The target is a lipoprotein from Cytophagales.

Target sequence: MTFNKICLYFFCLTVLFSACKVEYSFTGTTLDYNVTNTFSVANFFNDSGGGPANMGQLFTEDLKDYFQRNTQLELIQNNGDLQFSGAITGYTISPQATVSSTNANQPDRAGQMRVTIRVEVEFVNTKNEEENTKKTFSYFQDYDPSSTTLLEVESELVETIFEGIIQDIFTSTVANW

Starting binder sequence: DERRKRRMERLEKEFRKMMKALLKYVKYRMKREKDEEKRKKMKEFYEEMLRLAEKGTPESMIEFKKVWKEFKKIFLP

The two are predicted to dock like this:
Amino acid sequence: MTFNKICLYFFCLTVLFSACKVEYSFTGTTLDYNVTNTFSVANFFNDSGGGPANMGQLFTEDLKDYFQRNTQLELIQNNGDLQFSGAITGYTISPQATVSSTNANQPDRAGQMRVTIRVEVEFVNTKNEEENTKKTFSYFQDYDPSSTTLLEVESELVETIFEGIIQDIFTSTVANW
Amino acid sequence: DERRKRRMERLEKEFRKMMKALLKYVKYRMKREKDEEKRKKMKEFYEEMLRLAEKGTPESMIEFKKVWKEFKKIFLP
Repeated sequence: MTFNKICLYFFCLTVLFSACKVEYSFTGTTLDYNVTNTFSVANFFNDSGGGPANMGQLFTEDLKDYFQRNTQLELIQNNGDLQFSGAITGYTISPQATVSSTNANQPDRAGQMRVTIRVEVEFVNTKNEEENTKKTFSYFQDYDPSSTTLLEVESELVETIFEGIIQDIFTSTVANW
Repeated sequence: DERRKRRMERLEKEFRKMMKALLKYVKYRMKREKDEEKRKKMKEFYEEMLRLAEKGTPESMIEFKKVWKEFKKIFLP
């Protein structure tokens, strides 16, 4: 009886200690939902001079969707606690080095074409102005012009490039544990 | 007391979401990395972070955060 009660108290103390440690660790993230609950994304216009007509709208919606899926922040129209703004500032298509054949019996192929997108992003944390930043993010995707055309693959490449850029934005702003 | 319990559950849910997002991010950085030696190091981080996330204990989640901080220090200065 007495021994079982002592073991129970010791076990309860251990559980309480573990619970406090976990709570402390969760509150030490950049996203402190006691003060930061909302975000807003201004329209990103395509100022690059190239790319699909809807590329700015696509980026804006993809950025909103990513943050909604990966945080508990509420999207609002304007003046969120976290604010994203900027523009697509570059869209370039360039040849790349010759791609070596993976089949020894085939000659080397012509180089691939690289689609590169640059996005300038201004981030404002209204609750911690030391986190405010303005950065350019870029990523690329290659395609084989001998097997397809840019017109056929462009929207898929743009979506994949945006996924990468948006992940870079996420880790540089709200996932800096 | 009920309010505090709901807050802790919400915080834990957010931590698990973040772990999933960071695992996807490390895979993305591995695909982007051209240096074979750096890519192998990133893969080691990915595998350790995945193991800790799958273990799913409070201790493993805290260790996940430490491993992520080290990844950032090495690869995302």

All structures here are computed, and the effect of each change is inferred from those predictions rather than measured.

## Binder positions 28 and 62

Is the variant with Y to F at position 28 and I to L at position 62 a stronger predicted binder than the starting design? Yes, and it becomes the working design. Y28, in the binder's first helix, hydrogen bonds to the target's D168 and G164 backbone. F28 gives up those bonds but extends its packing to the target's T160 and E163, suggesting that this surface suits a plain aromatic ring. In the third helix, L62 loses I62's contact with target S25. Neither change can be credited alone.

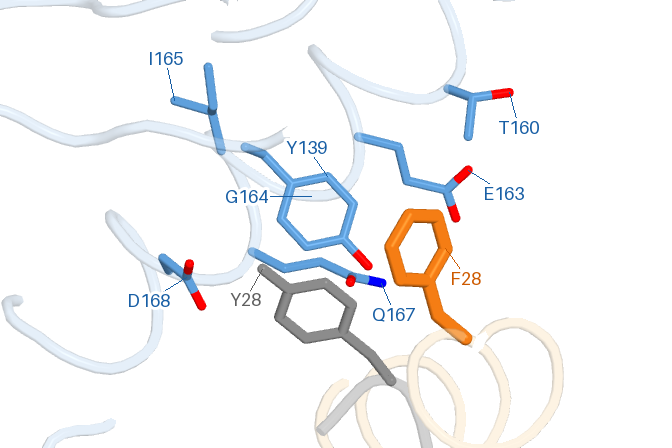
Y to F at position 28 beside target Y139, T160, G164 and D168, with the old side chain gray, the new one orange and target residues blue. The close-ups each come from a single predicted structure, whose polar contacts are dashed; the description keeps to bonds found in a majority of the models.

## Binder position 14

Would the variant with E to P at position 14 be expected to outcompete the working design? No, plausibly it would lose, and it is set aside. E14 hydrogen bonds to the target's Y33 and Q72 backbone, whereas proline only rests against those residues. Proline also lacks a backbone NH and may distort the first helix.

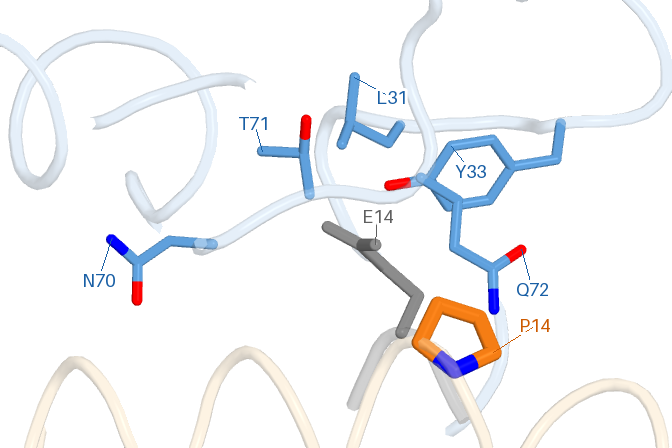
E to P at position 14 beside target Y33 and Q72.

## Binder positions 10 and 18

Are R to V at position 10 and M to E at position 18 predicted to strengthen or weaken binding? They are predicted to weaken it greatly and are dropped. R10 hydrogen bonds to the target's Y33, N37 and Q72, while M18 lies against its F170, A175 and W177. The variant cannot be placed reliably on the target. Putting a charge into that hydrophobic patch is a likely cause, though valine may contribute.

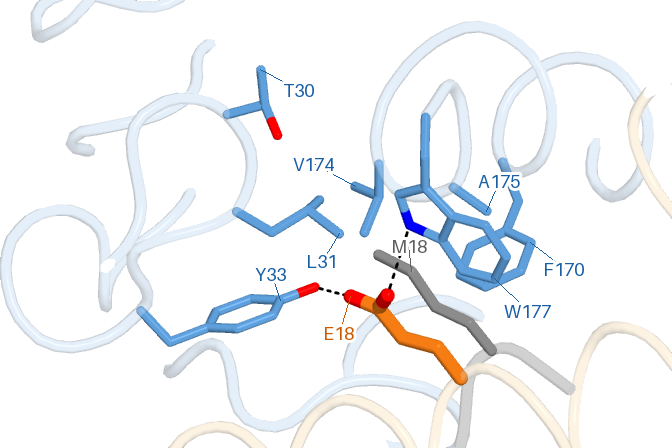
M to E at position 18 among target F170, A175 and W177.

## Binder position 18

Is the variant with M to I at position 18 a stronger predicted binder? Yes, and it becomes the working design. Isoleucine keeps the contacts with target A175 and W177 but loses F170. The contacts do not explain the gain, though a more rigid, branched hydrophobic side chain may fit better here.

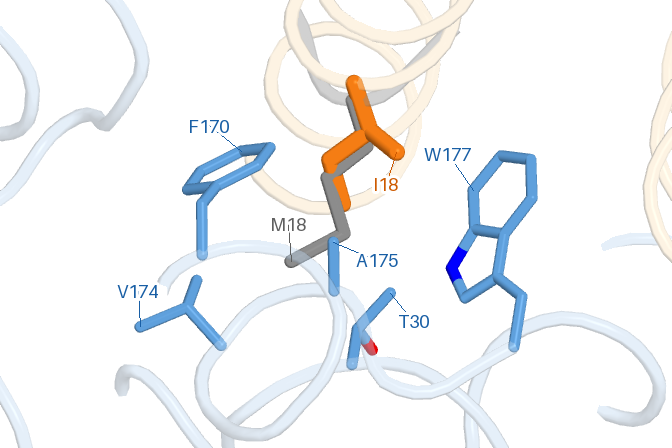
M to I at position 18 near target F170, A175 and W177.

## Binder positions 8 and 13

Would the variant with M to H at position 8 and K to R at position 13 be expected to outcompete the working design? Plausibly not; they look evenly matched, so neither change is kept. H8 loses methionine's contact with target E23, while R13 hydrogen bonds to target Q72, which lysine only lay against. The effects may be small or may cancel.

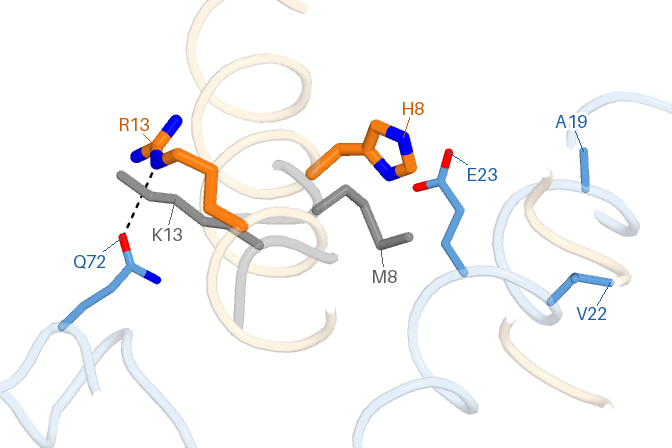
M to H at position 8 and K to R at position 13, with target E23 and Q72.

## Binder positions 16 and 29

What do R to M at position 16 and R to K at position 29 do to predicted binding? They weaken it, and both are discarded. Position 16 has no lasting target contact either way. K29 keeps the salt bridge to target D168 but loses arginine's packing on target Y139. Arginine's flat guanidinium group may suit that ring better, though an indirect effect of M16 is possible.

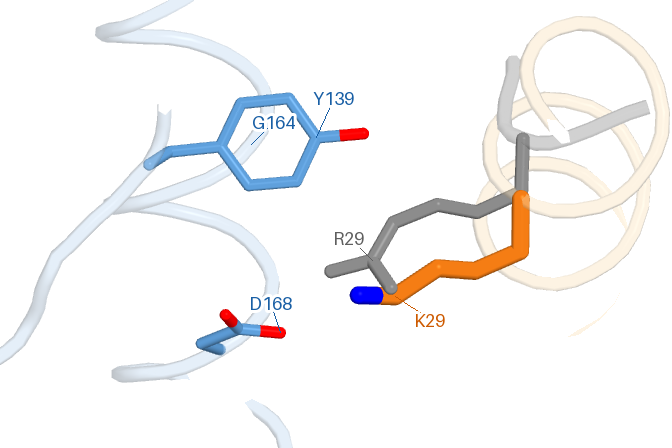
R to K at position 29 near target Y139 and D168.

## Binder positions 14 and 62

Is the variant with E to T at position 14 and L to V at position 62 a stronger predicted binder? No, it is weaker and is not kept. T14 still touches target Y33 but loses the hydrogen bond to it and the contact with target T30. L62 and V62 both touch target S25 here. Threonine's shorter reach could explain the loss, as could the modest helix propensity of both new residues.

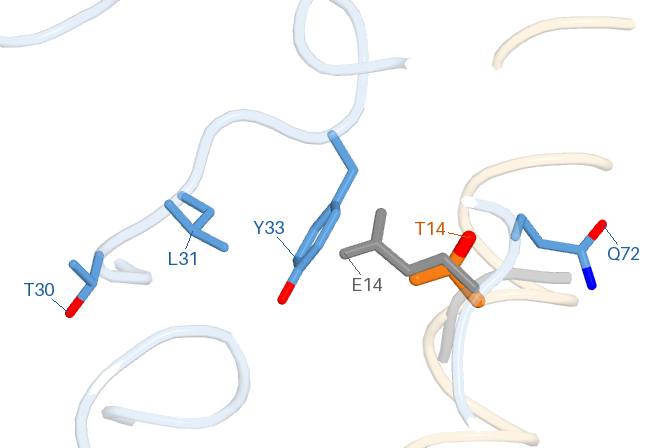
E to T at position 14 beside target T30 and Y33.

## Binder position 10

Would the variant with R to L at position 10 be expected to outcompete the working design? Plausibly not; the two look level, and R10 stays. Leucine loses the contacts with target Y33 and N37, while the binder's backbone keeps its hydrogen bond to target Q72. Arginine's side-chain bonds apparently add little.

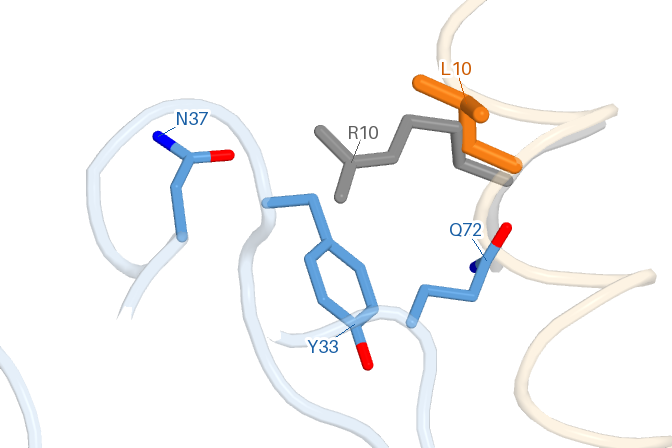
R to L at position 10 near target Y33, N37 and Q72.

## Binder position 32

Is R to P at position 32 predicted to strengthen or weaken binding? Neither; it stays about the same, and R32 remains. The contact with target T160 disappears, as does binder K34's salt bridge to target D142. Both seem dispensable, and proline may be tolerated because it sits near the end of the helix.

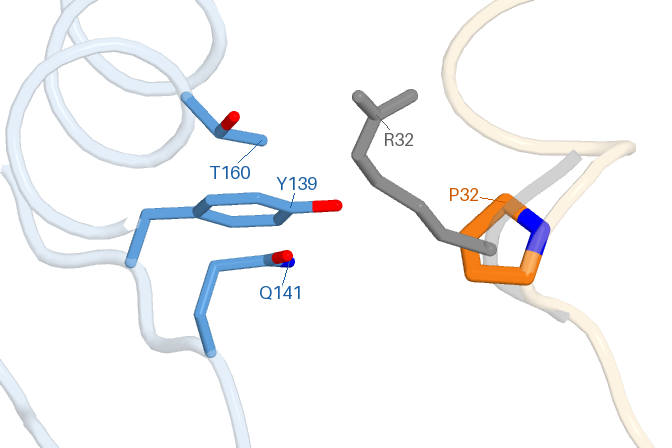
R to P at position 32 near target Y139, Q141 and T160.

## Binder position 25

Is the variant with Y to N at position 25 a stronger predicted binder? No, it is equivalent, so Y25 stays. Tyrosine packs against the target's Q167 and T171 and hydrogen bonds to its D168. Asparagine instead bonds to target Y66 and Q167, which may make up for the missing ring.

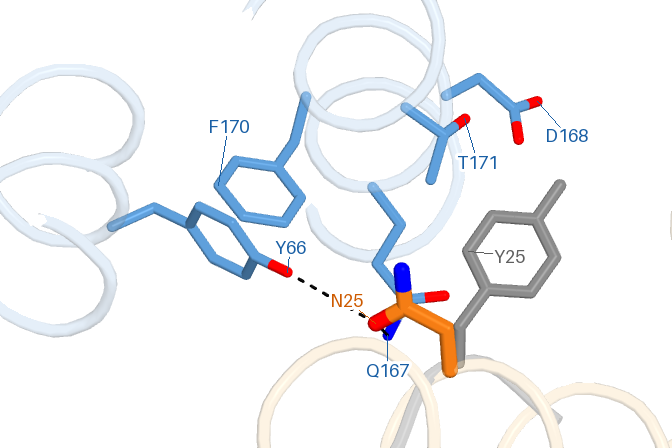
Y to N at position 25 among target Y66, Q167, D168 and T171.

## Binder position 7

Would the variant with R to K at position 7 be expected to outcompete the working design? Plausibly not; they look evenly matched, and the change is left out. Both side chains are positive and only graze target N34, so little is altered.

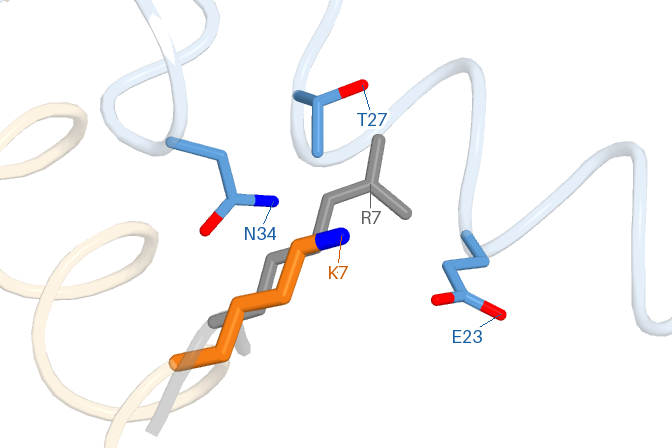
R to K at position 7 near target N34.

## Binder positions 7 and 17

Are R to E at position 7 and K to L at position 17 predicted to strengthen or weaken binding? They are predicted to strengthen it, and both enter the working design. Position 7 still only brushes target N34. L17 loses lysine's hydrogen bond to the target's R69 backbone and its contact with Q72, but stays against N70 and T71. Hydrophobic packing or reduced positive charge may help, but the contacts single out neither change.

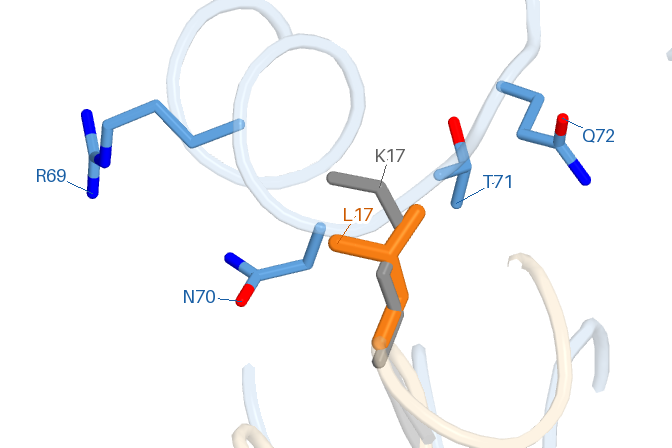
K to L at position 17 beside target R69, N70, T71 and Q72.

## Binder positions 10 and 14

Is the variant with R to A at position 10 and E to P at position 14 a stronger predicted binder? No, it is far weaker and is set aside. A10 loses all of arginine's contacts, including the backbone bond to target Q72. P14 keeps target Y33 but trades T29 for Q72. Proline was already unfavorable here, and losing the neighboring contacts may compound that.

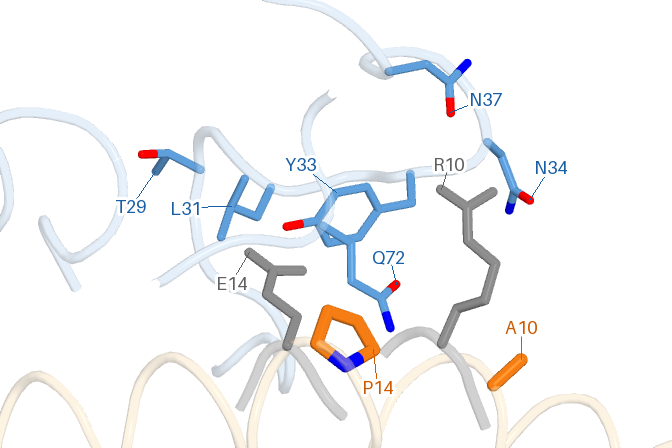
R to A at position 10 and E to P at position 14, with target T29, Y33, N37 and Q72.

## Binder position 15

Would the variant with F to Y at position 15 be expected to outcompete the working design? Plausibly not; they look comparable, and F15 stays. Both rings pack against target F26 and W177. Tyrosine adds a hydrogen bond to the target's S25 backbone and touches its T30, but the cost of stripping water from the hydroxyl may offset this.

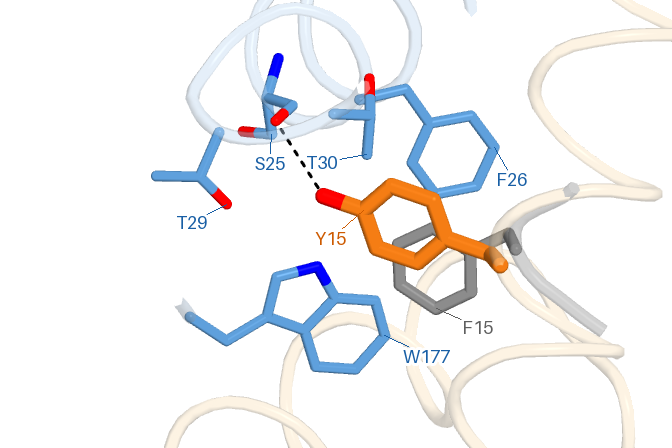
F to Y at position 15 among target S25, F26, T30 and W177.

## Binder positions 15 and 25

What do F to M at position 15 and Y to L at position 25 do to predicted binding? It stays about the same, and neither is adopted. M15 preserves the packing on target F26 and W177, while L25 retains only target Q167. Neither position appears to require an aromatic ring.

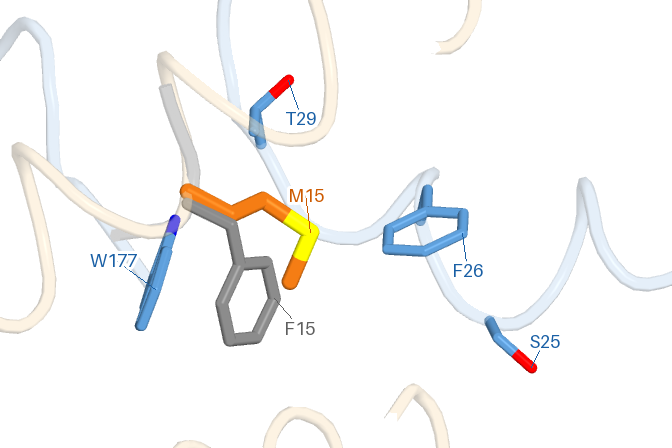
F to M at position 15 beside target F26 and W177.

## Binder positions 32 and 65

Is the variant with R to Q at position 32 and K to V at position 65 a stronger predicted binder? No, it is far weaker and is dropped. In the working design, R32 now hydrogen bonds to the target's strand at Y139, F140 and Q141, and K65 lies against target W177. The variant yields no dependable binding arrangement. Since position 32 tolerated proline earlier, suspicion falls on valine, which is short and less suited to the third helix, but it is not tested alone.

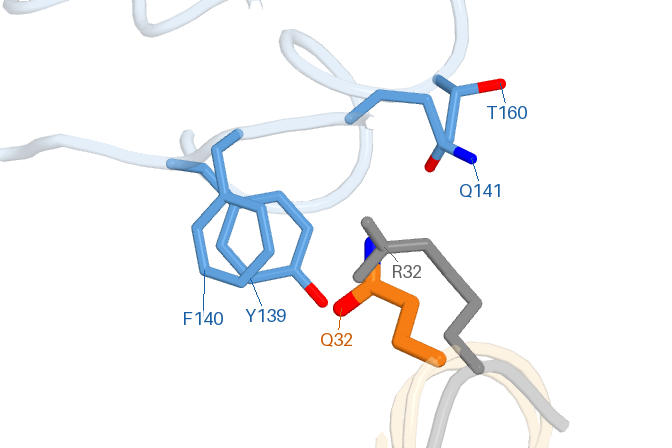
R to Q at position 32, overlaid on the working design's pose, with target Y139, F140 and Q141.

## Binder positions 10 and 28

Would the variant with R to G at position 10 and F to L at position 28 be expected to outcompete the working design? No, plausibly it would lose by a wide margin, and it is discarded. G10 keeps only the backbone bond to target Q72 and may loosen the helix. L28 merely skims target Y139, G164 and Q167, where phenylalanine covered a broad surface. Either change could be responsible.

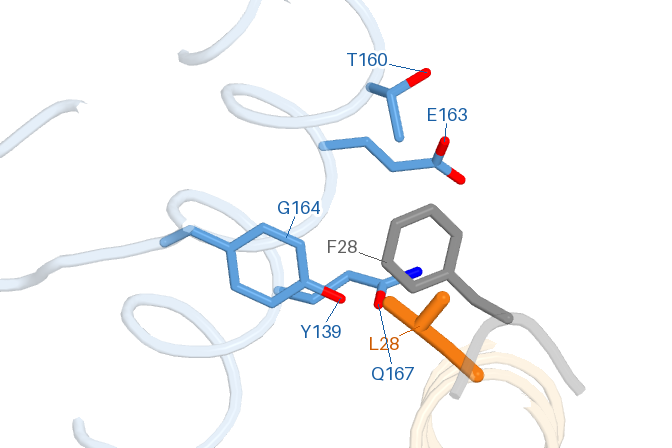
F to L at position 28 near target Y139, T160, E163, G164 and Q167.

## Binder positions 18 and 29

Are I to L at position 18 and R to T at position 29 predicted to strengthen or weaken binding? They are predicted to weaken it sharply and are not kept. L18 holds target A175 and W177 and adds F170. T29 loses arginine's salt bridge to target D168, hydrogen bond to the G164 backbone and packing on Y139. That loss is the likelier cause, though leucine's different shape may also matter.

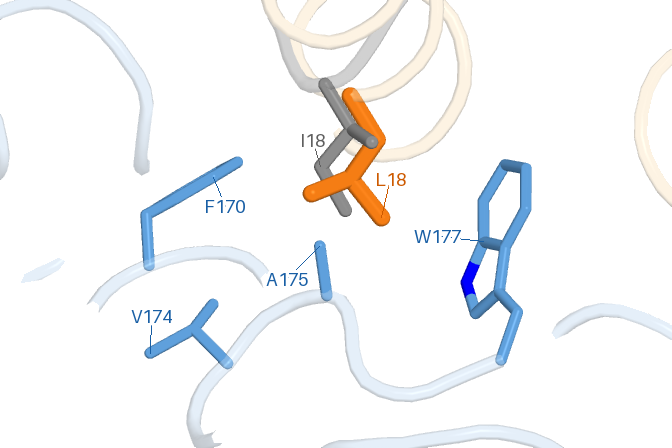
I to L at position 18 near target F170, A175 and W177.

## What the predictions favor

The best design carries E7, L17, I18, F28 and L62, and is predicted to bind far better than the start, with a confidently modelled interface.

Final binder sequence: DERRKREMERLEKEFRLIMKALLKYVKFRMKREKDEEKRKKMKEFYEEMLRLAEKGTPESMLEFKKVWKEFKKIFLP

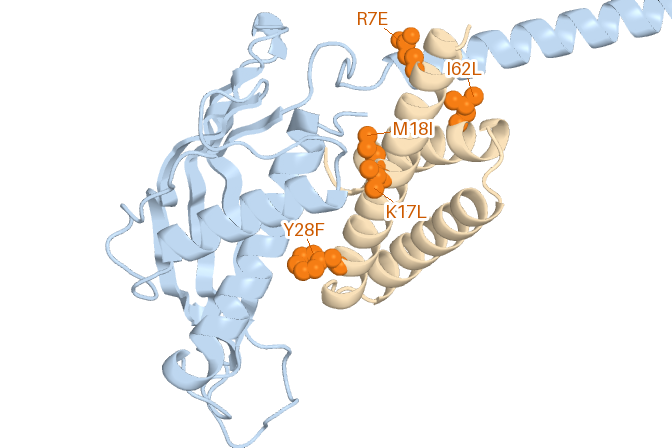
The final complex, with the target pale blue, the binder pale orange and side chains that differ from the start as orange spheres.

The predictions favor a hydrophobic cover for the target's W177, supplied by binder F15, I18, M19, L22, F64 and W68, along with the long side chains of K65 and K69. Position 18 does better with isoleucine than methionine, the only gain traced to a single change. Position 15 accepts phenylalanine, tyrosine or methionine against target F26 and W177.

Along the target's helix from T160 to D168, the favored binder residues are phenylalanine at position 28, for broad packing, and arginine at position 29, which reaches both D168 and nearby Y139. Glutamate at position 14 suits target Y33, and leucine at position 17 lies against target N70 and T71, though both of these leucine and phenylalanine gains come from paired changes. Binder positions 7, 10, 25 and 32 each tolerate at least one substitution.

Proline at position 14 is disfavored. With less certainty, because each comes with a second change, so are a charge at position 18, shorter side chains at positions 14, 28, 29 and 65, and valine, alanine or glycine at position 10.